A leucine on a helix of the target, an FeS cluster biogenesis domain-containing protein, draws several of this antibody's heavy-chain residues around it. Beside it lie strands bearing both hydrophobic and acidic side chains.

Target sequence: MDTSVVEKNSTTTTVILTELAAHQVKEAMVLEGAQGQALRVGVKGGGCSGLQYLLDFAETPLEDDLVDEQHGVKLFIDPFSAEQLSGTVIDFVDDLNGTGFKFENPNVSNSCGCGNSCNCG

Starting antibody Fv: VH: QITLKESGPTLVKPTQTLTLTCTFSGFSLSSPLVEVSWIRQPPGKALEWLASIRRYDRKFNNPSLKSRLTVTKDTSKNQVVLTMTNMDPVDTATYYCARILLLHPGNGSFDVWGQGTLVTVSS VL: DIQMTQSPSSLSTSVGDRVTITCRASQGIDYELAWYQQKPGKAPKLLIYAASYLKSGVASRFSGSGSGTDFTFTISSLQPEDVATYFCQQALSYPFTFGQGTKLEIK

The predicted pose of the binder on its target:
């Protein structure tokens, strides 16, 4: 048997950061003075729309964080959030109707995965 | 380094129009990630949000003061201007400009503030 | 408009004491709550956003918790430089509204 690649990480738990979203994260790091840090991606329950998405900057991973890097942006994701966000695409929208990071979460049955509206029901 | 500074008159008479300018550096309103706001604080009272402005001249005014407030920007000069009509002694307050960084969806926290300017309205 | 009510309105205590300030929203605001420190004659300084996240450069003795309508701000061991007024703010929706403040003094 030839040497098999031992995969330590599940490919199904990957949060996907679009190139446009990654660019805006890097710009936000400059605005926050967080250049060289990582993007923490998280989710909390509660709120009238269900899941609340969180983006933050962190210097070091927590003990059990999943660590990834996309488009030059390091990502830290706690195990609970990684499960809830599996296959989620983080994009950025900038037009006259709205501006901000947008979450497309395949694990949520309603369309309010963008993280802030009580009008989803 | 990010800074904001308020400028304008410190003394106005009742019925006059107040015009304040916020001059900032270290960021631009051409960015989709920032919002600049005006907030006031009457002596000894809570802070009151007045108005905000973003890219594309998107504006938000406090409904309680809507007809009295105009907020505009000059992106090339890194300036935001507040105009408030029909000033009254109850409008005496320290006026601040402040920034929101639009990283977190729905987050309206003001991460950087100017030093503030006291505006006194009296006859 | 969402009303924000803080308690207590003032507090006098000793260096090294644990300080607790509460904030209540008149309706649910999820986690969208900020805490500010304001020293006399100075602008507010953001300490905590999203109920529990420390702003970069803020001392670890400051913390926040809560969700929905009830929120708590804590200083684990009061220091002399913490003399200030502390405000909460709902950050969910316009118009953004602030608590009336808690004056913190060292006796």
């Amino acid at each position: 048997m030839d040497t098999s690649v031992v995969e330590k990480n599940s490919t199904t738990t990957t949060v996907i950061l679009t190139e446009l979203a990654a660019h805006q994260v890097k710009e936000a790091m400059v605005l926050e003075g967080a250049q060289g840090q990582a993007l923490r991606v998280g989710v909390k329950g509660g709120g009238c729309s269900g899941l609340q998405y969180l983006l933050d900057f962190a210097e070091t991973p927590l003990e059990d964080d999943l660590v990834d890097e996309q488009h030059g942006v390091k990502l830290f994701i706690d195990p609970f959030s990684a499960e809830q966000l599996s296959g989620t695409v983080i994009d950025f929208v900038d037009d006259l109707n709205g501006t901000g990071f947008k979450f497309e979460n395949p694990n949520v049955s309603n369309s309010c995965g963008c993280g802030n509206s009580c009008n989803c029901g | 380094q990010i800074t904001l500074k308020e400028s304008g008159p410190t003394l106005v008479k009742p019925t006059q129009t107040l015009t304040l300018t916020c001059t900032f550096s270290g960021f631009s309103l051409s960015s989709p990630l920032v919002e600049v706001s005006w907030i006031r604080q009457p002596p000894g009272k809570a802070l009151e949000w007045l108005a905000s402005i973003r890219r594309y001249d998107r504006k938000f005014n406090n409904p309680s003061l809507k007809s009295r407030l105009t907020v505009t920007k000059d992106t090339s000069k890194n300036q935001v201007v507040l105009t408030m009509t029909n000033m009254d002694p109850v409008d005496t307050a320290t006026y601040y400009c402040a920034r929101i960084l639009l990283l977190h969806p729905g987050n309206g926290s003001f991460d950087v503030w100017g030093q503030g300017t006291l505006v006194t309205v009296s006859s | 408009d969402i009303q924000m009510t803080q308690s207590p309105s003032s507090l006098s205590t000793s260096v090294g004491d644990r300080v607790t300030i509460t904030c209540r929203a008149s309706q649910g605001i999820d986690y969208e709550l900020a805490w500010y420190q304001q020293k006399p004659g100075k602008a507010p300084k953001l300490l905590i956003y999203a109920a529990s996240y420390l702003k970069s450069g803020v001392a670890s003795r400051f913390s926040g918790s809560g969700s929905g309508t009830d929120f708590t701000f804590t200083i684990s061991s009061l220091q002399p430089e913490d003399v200030a007024t502390y405000f909460c703010q709902q950050a969910l929706s316009y118009p953004f509204t602030f608590g009336q403040g808690t004056k913190l003094e060292i006796k």

Numbering is sequential along each chain, and antibody residues are marked heavy or light. Every structure here, and every gain, loss or tie, is computed rather than measured.

At the start, heavy L33 and L101 lie against that leucine, target L31, and heavy R99 hydrogen-bonds to its backbone. Heavy L103 meets target L55, F57 and F101, while heavy R55 forms a salt bridge with target D94.

## Variant 1: heavy 32 and 101

With heavy P32Q/L101W, the antibody is predicted to bind far worse than the starting design. Heavy P32 originally rests on target F92 and D94, and heavy L101 on target L31 and E32. The variant cannot be placed reliably, so its contacts are unknown and either change could be responsible.

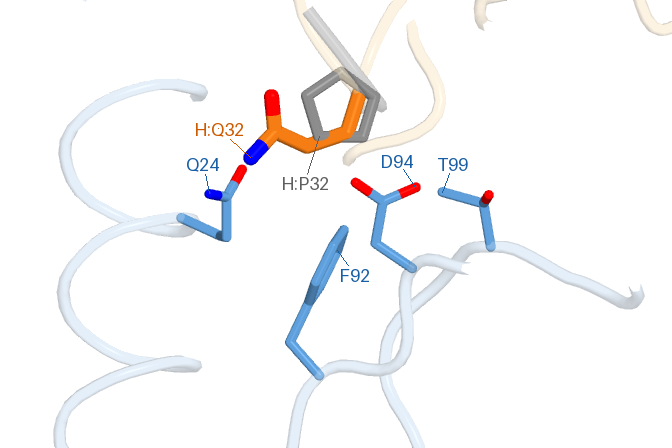
Heavy P32Q laid onto the earlier pose, with the old side chain gray, the new one orange, and target Q24, F92, D94 and T99 blue. Each close-up shows one of several predicted models, with close polar atoms joined by dashes; the text counts only contacts that most of the models share.

## Variant 2: heavy 103

Heavy L103F improves the modelled interface and is carried forward. The phenylalanine keeps the leucine's contacts with target L55, F57 and F101 and also reaches target A28, L39 and D56. Its larger, flat ring probably fills the hydrophobic pocket between helix and strands more completely.

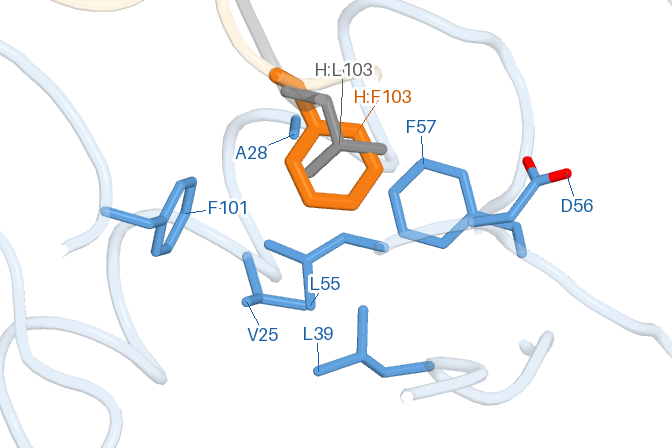
Heavy L103F among target A28, L39, L55, F57 and F101.

## Variant 3: heavy 26

Heavy G26A leaves predicted binding about the same and is not kept. The glycine only grazes target L31, and the alanine has no lasting contact, which suggests a peripheral position. Elsewhere, heavy H104 gains contacts with target E32 and D56, while light E32 loses a hydrogen bond to target N116.

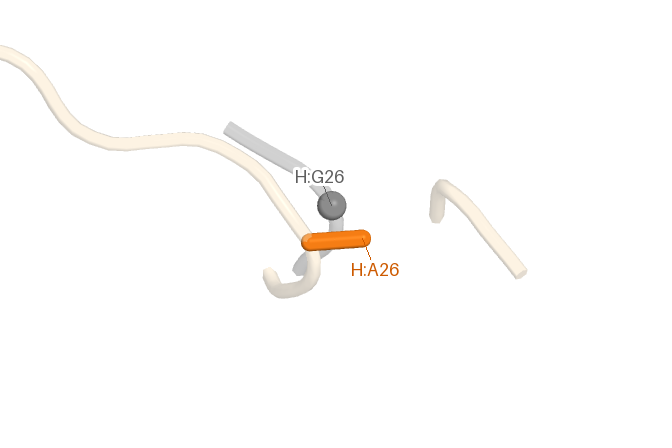
Heavy G26A, with no target residue near enough to draw.

## Variant 4: heavy 103 and light 53

The modelled interface deteriorates with heavy F103W/light Y53A. The tryptophan touches target E32 but gives up target A28, L39 and F101, as though too bulky to sit deep in the pocket. The alanine loses the tyrosine's contact with target L54, so the cost cannot be assigned to one change.

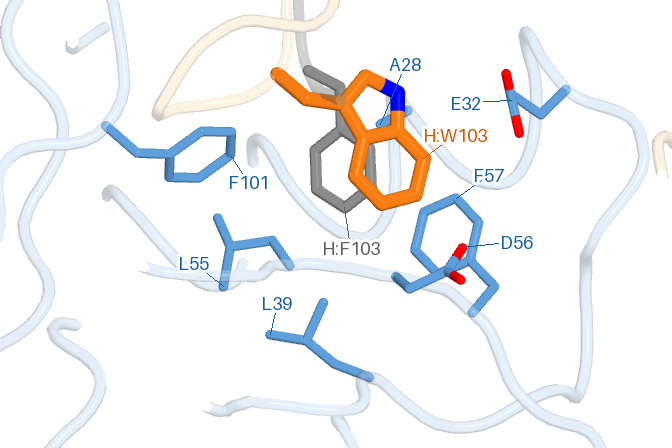
Heavy F103W with target A28, E32, L39, F57 and F101.

## Variant 5: light 31 and 53

Light Y31M/Y53H is predicted to bind about as well as the best design so far, which stays in place. The methionine retains target Q52 but loses the tyrosine's packing against target K44, G45 and G46 and its hydrogen bond to the G45 backbone. The histidine only brushes target K44 and L54. These light-chain contacts appear to matter little.

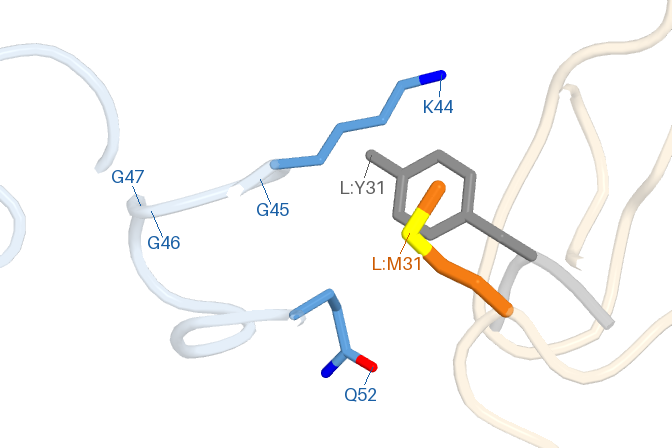
Light Y31M beside target K44, G45, G46 and Q52.

## Variant 6: heavy 55 and light 49

Heavy R55Y/light Y49E is predicted to bind worse. The arginine's salt bridge to target D94 and the light tyrosine's hydrogen bond to target D56 both disappear, and neither replacement finds a steady partner. Heavy R99 also trades the target L31 backbone for a salt bridge with target E32. Removing a positive charge and adding a negative one plausibly suits these aspartates poorly.

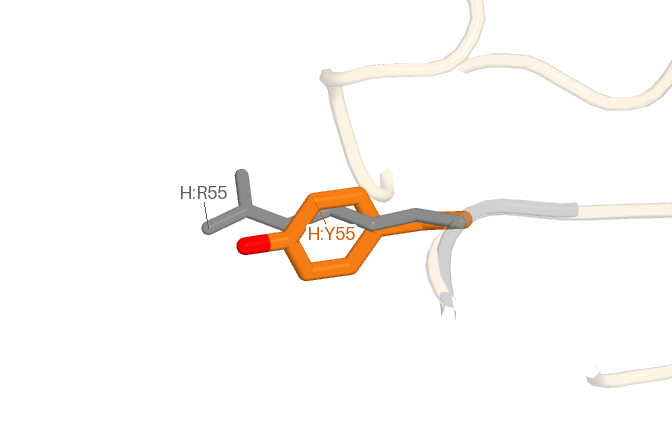
Heavy R55Y, with the old binder laid onto the new pose and no target residue close enough to show.

## Variant 7: heavy 101

With heavy L101R, the modelled interface deteriorates sharply. The leucine sits against target L31 and E32, whereas the arginine variant has no dependable pose. Taken with variant 1, this suggests that the position has little tolerance for larger side chains, even one that could pair with the glutamate.

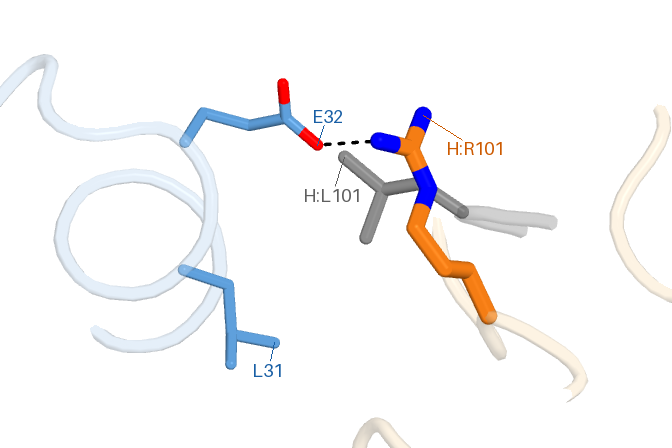
Heavy L101R next to target L31 and E32.

## Variant 8: heavy 103

Predicted binding is worse with heavy F103M. The methionine still reaches target A28 and F57 but loses target L39, L55, D56 and F101. Hydrophobic character alone seems insufficient: of the side chains tried here, phenylalanine appears to match the pocket's shape best.

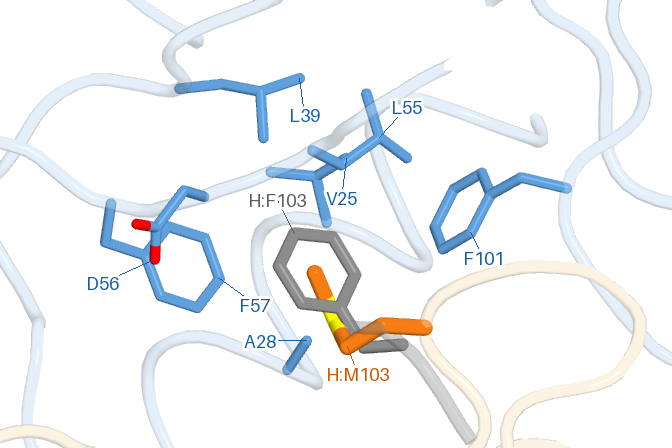
Heavy F103M among target A28, L39, L55, F57 and F101.

## Variant 9: light 32

Light E32S is predicted to bind better and joins the best design so far. The glutamate's hydrogen bond to target N116 goes, and the serine merely skims target Q52. Meanwhile heavy H104 gains a hydrogen bond to target E32 and packing against target D56. The benefit may be indirect, with less bulk or charge letting neighbouring loops settle.

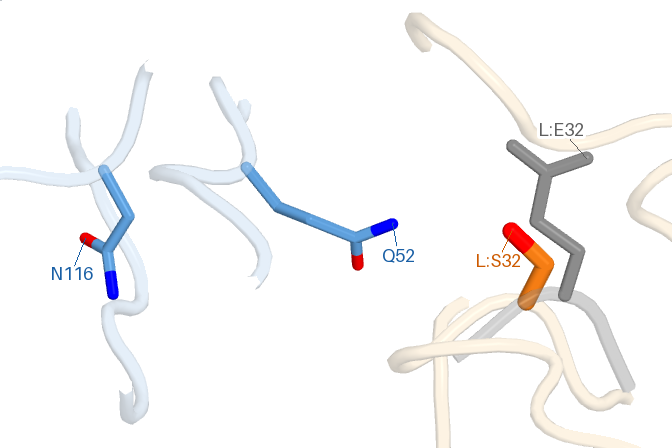
Light E32S with target Q52 and N116.

## Variant 10: heavy 104

Heavy H104L makes the modelled interface deteriorate. The histidine hydrogen-bonds to target E32 and the target L55 backbone and lies against target D56, while the leucine hardly reaches target L55. Heavy F103 loses target D56 too. An aliphatic side chain is probably a poor match for this acidic rim of the pocket.

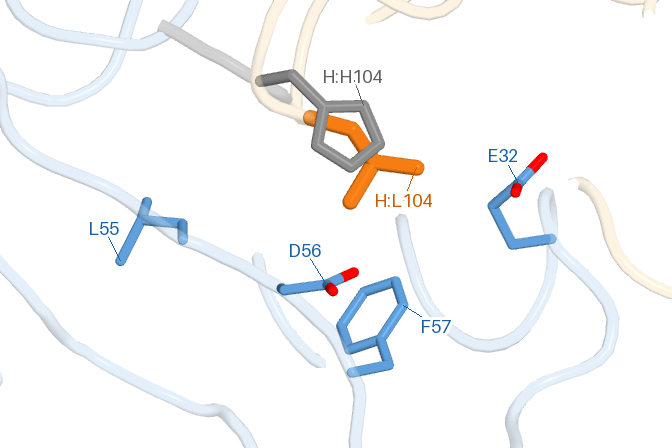
Heavy H104L near target E32, L55, D56 and F57.

## Variant 11: light 32

With light S32L, the design is predicted to bind worse. The leucine reaches target N119, where the serine has almost no contact, but heavy P105 comes away from target F103. Since serine outperforms both glutamate and leucine, small size is likely what helps here.

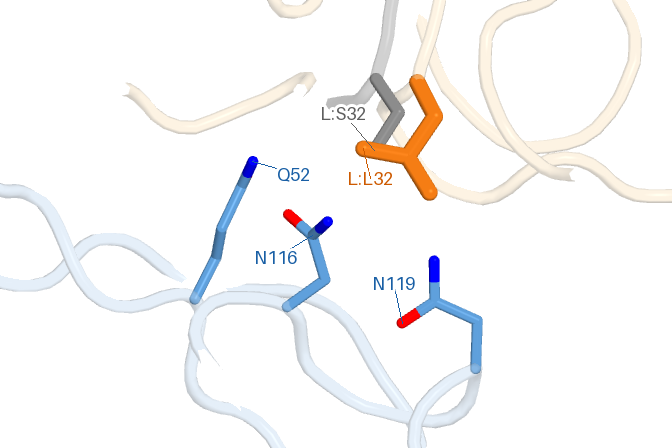
Light S32L with target Q52, N116 and N119.

## Variant 12: heavy 55 and 105

Heavy R55Y/P105V is predicted to bind far worse. The tyrosine touches target D94 but cannot replace the salt bridge, and the valine keeps target Y53 while losing the proline's contacts with target L55 and F103. The antibody shifts on the target, parting heavy P32 from target D94 and heavy R99 from target L31. This variant alone cannot show which change drives the movement.

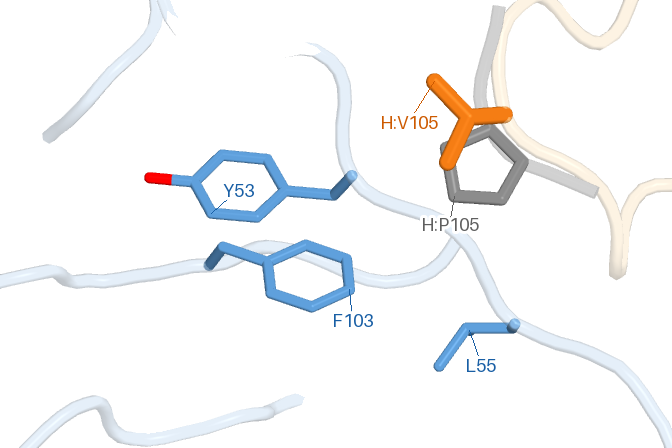
Heavy P105V beside target Y53, L55 and F103.

## Variant 13: heavy 105 and 107

The modelled interface improves with heavy P105V/N107D, and both changes are kept. Here the valine covers target Y53, L55 and F103 as the proline does, and heavy 107 has no stable contact before or after. Heavy D111 is no longer near the like-charged target E32, and light Y31 leaves target Q52, but the contacts do not clearly explain the gain. Because valine is tolerated here, heavy R55Y becomes the likelier cause of the loss in variant 12.

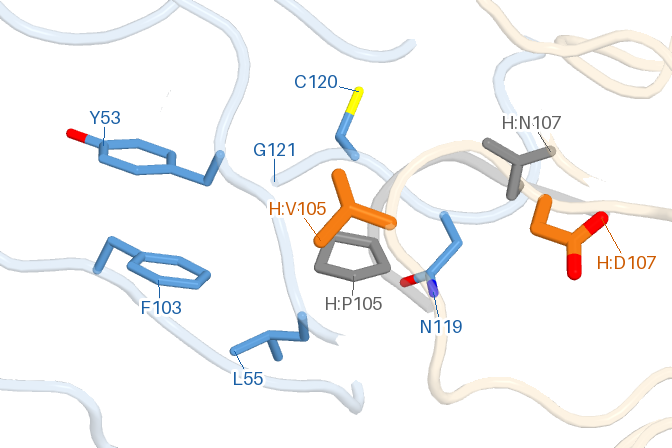
Heavy P105V/N107D with target Y53, L55, F103 and N119.

## Variant 14: heavy 104 and light 53

Heavy H104Y/light Y53S is predicted to bind better, and the pair is carried forward. The new tyrosine gives up the histidine's hydrogen bonds to target E32 and L55, lies against target E32, D56 and F57, and keeps the backbone hydrogen bond to target N119. The serine loses target L54 and only grazes target D56, while heavy D111 is again close to target E32. A broader ring with a polar tip may suit the rim, although neither change is tested alone.

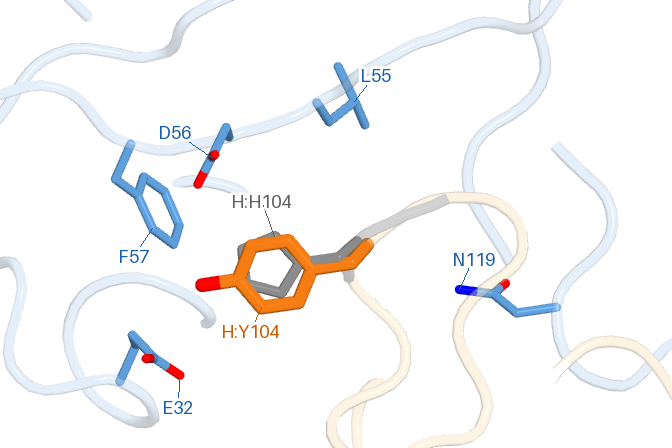
Heavy H104Y among target E32, L55, D56, F57 and N119.

## The resulting design

The best design overall is variant 14, which carries heavy L103F/H104Y/P105V/N107D and light E32S/Y53S. It is predicted to bind far better than the start, and its interface is modelled with confidence.

Final sequence: VH: QITLKESGPTLVKPTQTLTLTCTFSGFSLSSPLVEVSWIRQPPGKALEWLASIRRYDRKFNNPSLKSRLTVTKDTSKNQVVLTMTNMDPVDTATYYCARILLFYVGDGSFDVWGQGTLVTVSS VL: DIQMTQSPSSLSTSVGDRVTITCRASQGIDYSLAWYQQKPGKAPKLLIYAASSLKSGVASRFSGSGSGTDFTFTISSLQPEDVATYFCQQALSYPFTFGQGTKLEIK

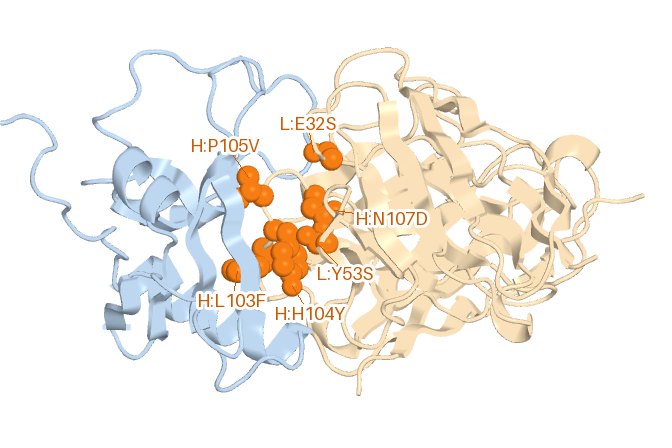
The whole final complex, with the target pale blue, the antibody pale orange and the side chains that differ from the start as orange spheres.

## What this target wants

The predictions favor an interface built around the third heavy-chain binding loop. The clearest preference is for phenylalanine at heavy 103, in the pocket lined by target A28, L39, L55, F57 and F101. They also favor leucine at heavy 101 against the helix, and an aromatic ring with a polar group at heavy 104 on the acidic rim. At heavy 105, a compact nonpolar residue, proline or valine, covers target Y53, L55 and F103.

Outside that loop, they favor a small residue at light 32. Arginine at heavy 55, facing target D94, and tyrosine at light 49, facing target D56, seem worth keeping, while light 31 and 53 look more forgiving, though all of this evidence comes from paired changes.

The computed results argue against large side chains at heavy 101, aliphatic ones at heavy 103 or 104, and bulk at light 32. More tentatively, they disfavor tryptophan in the pocket and the loss of the positive charge beside target D94.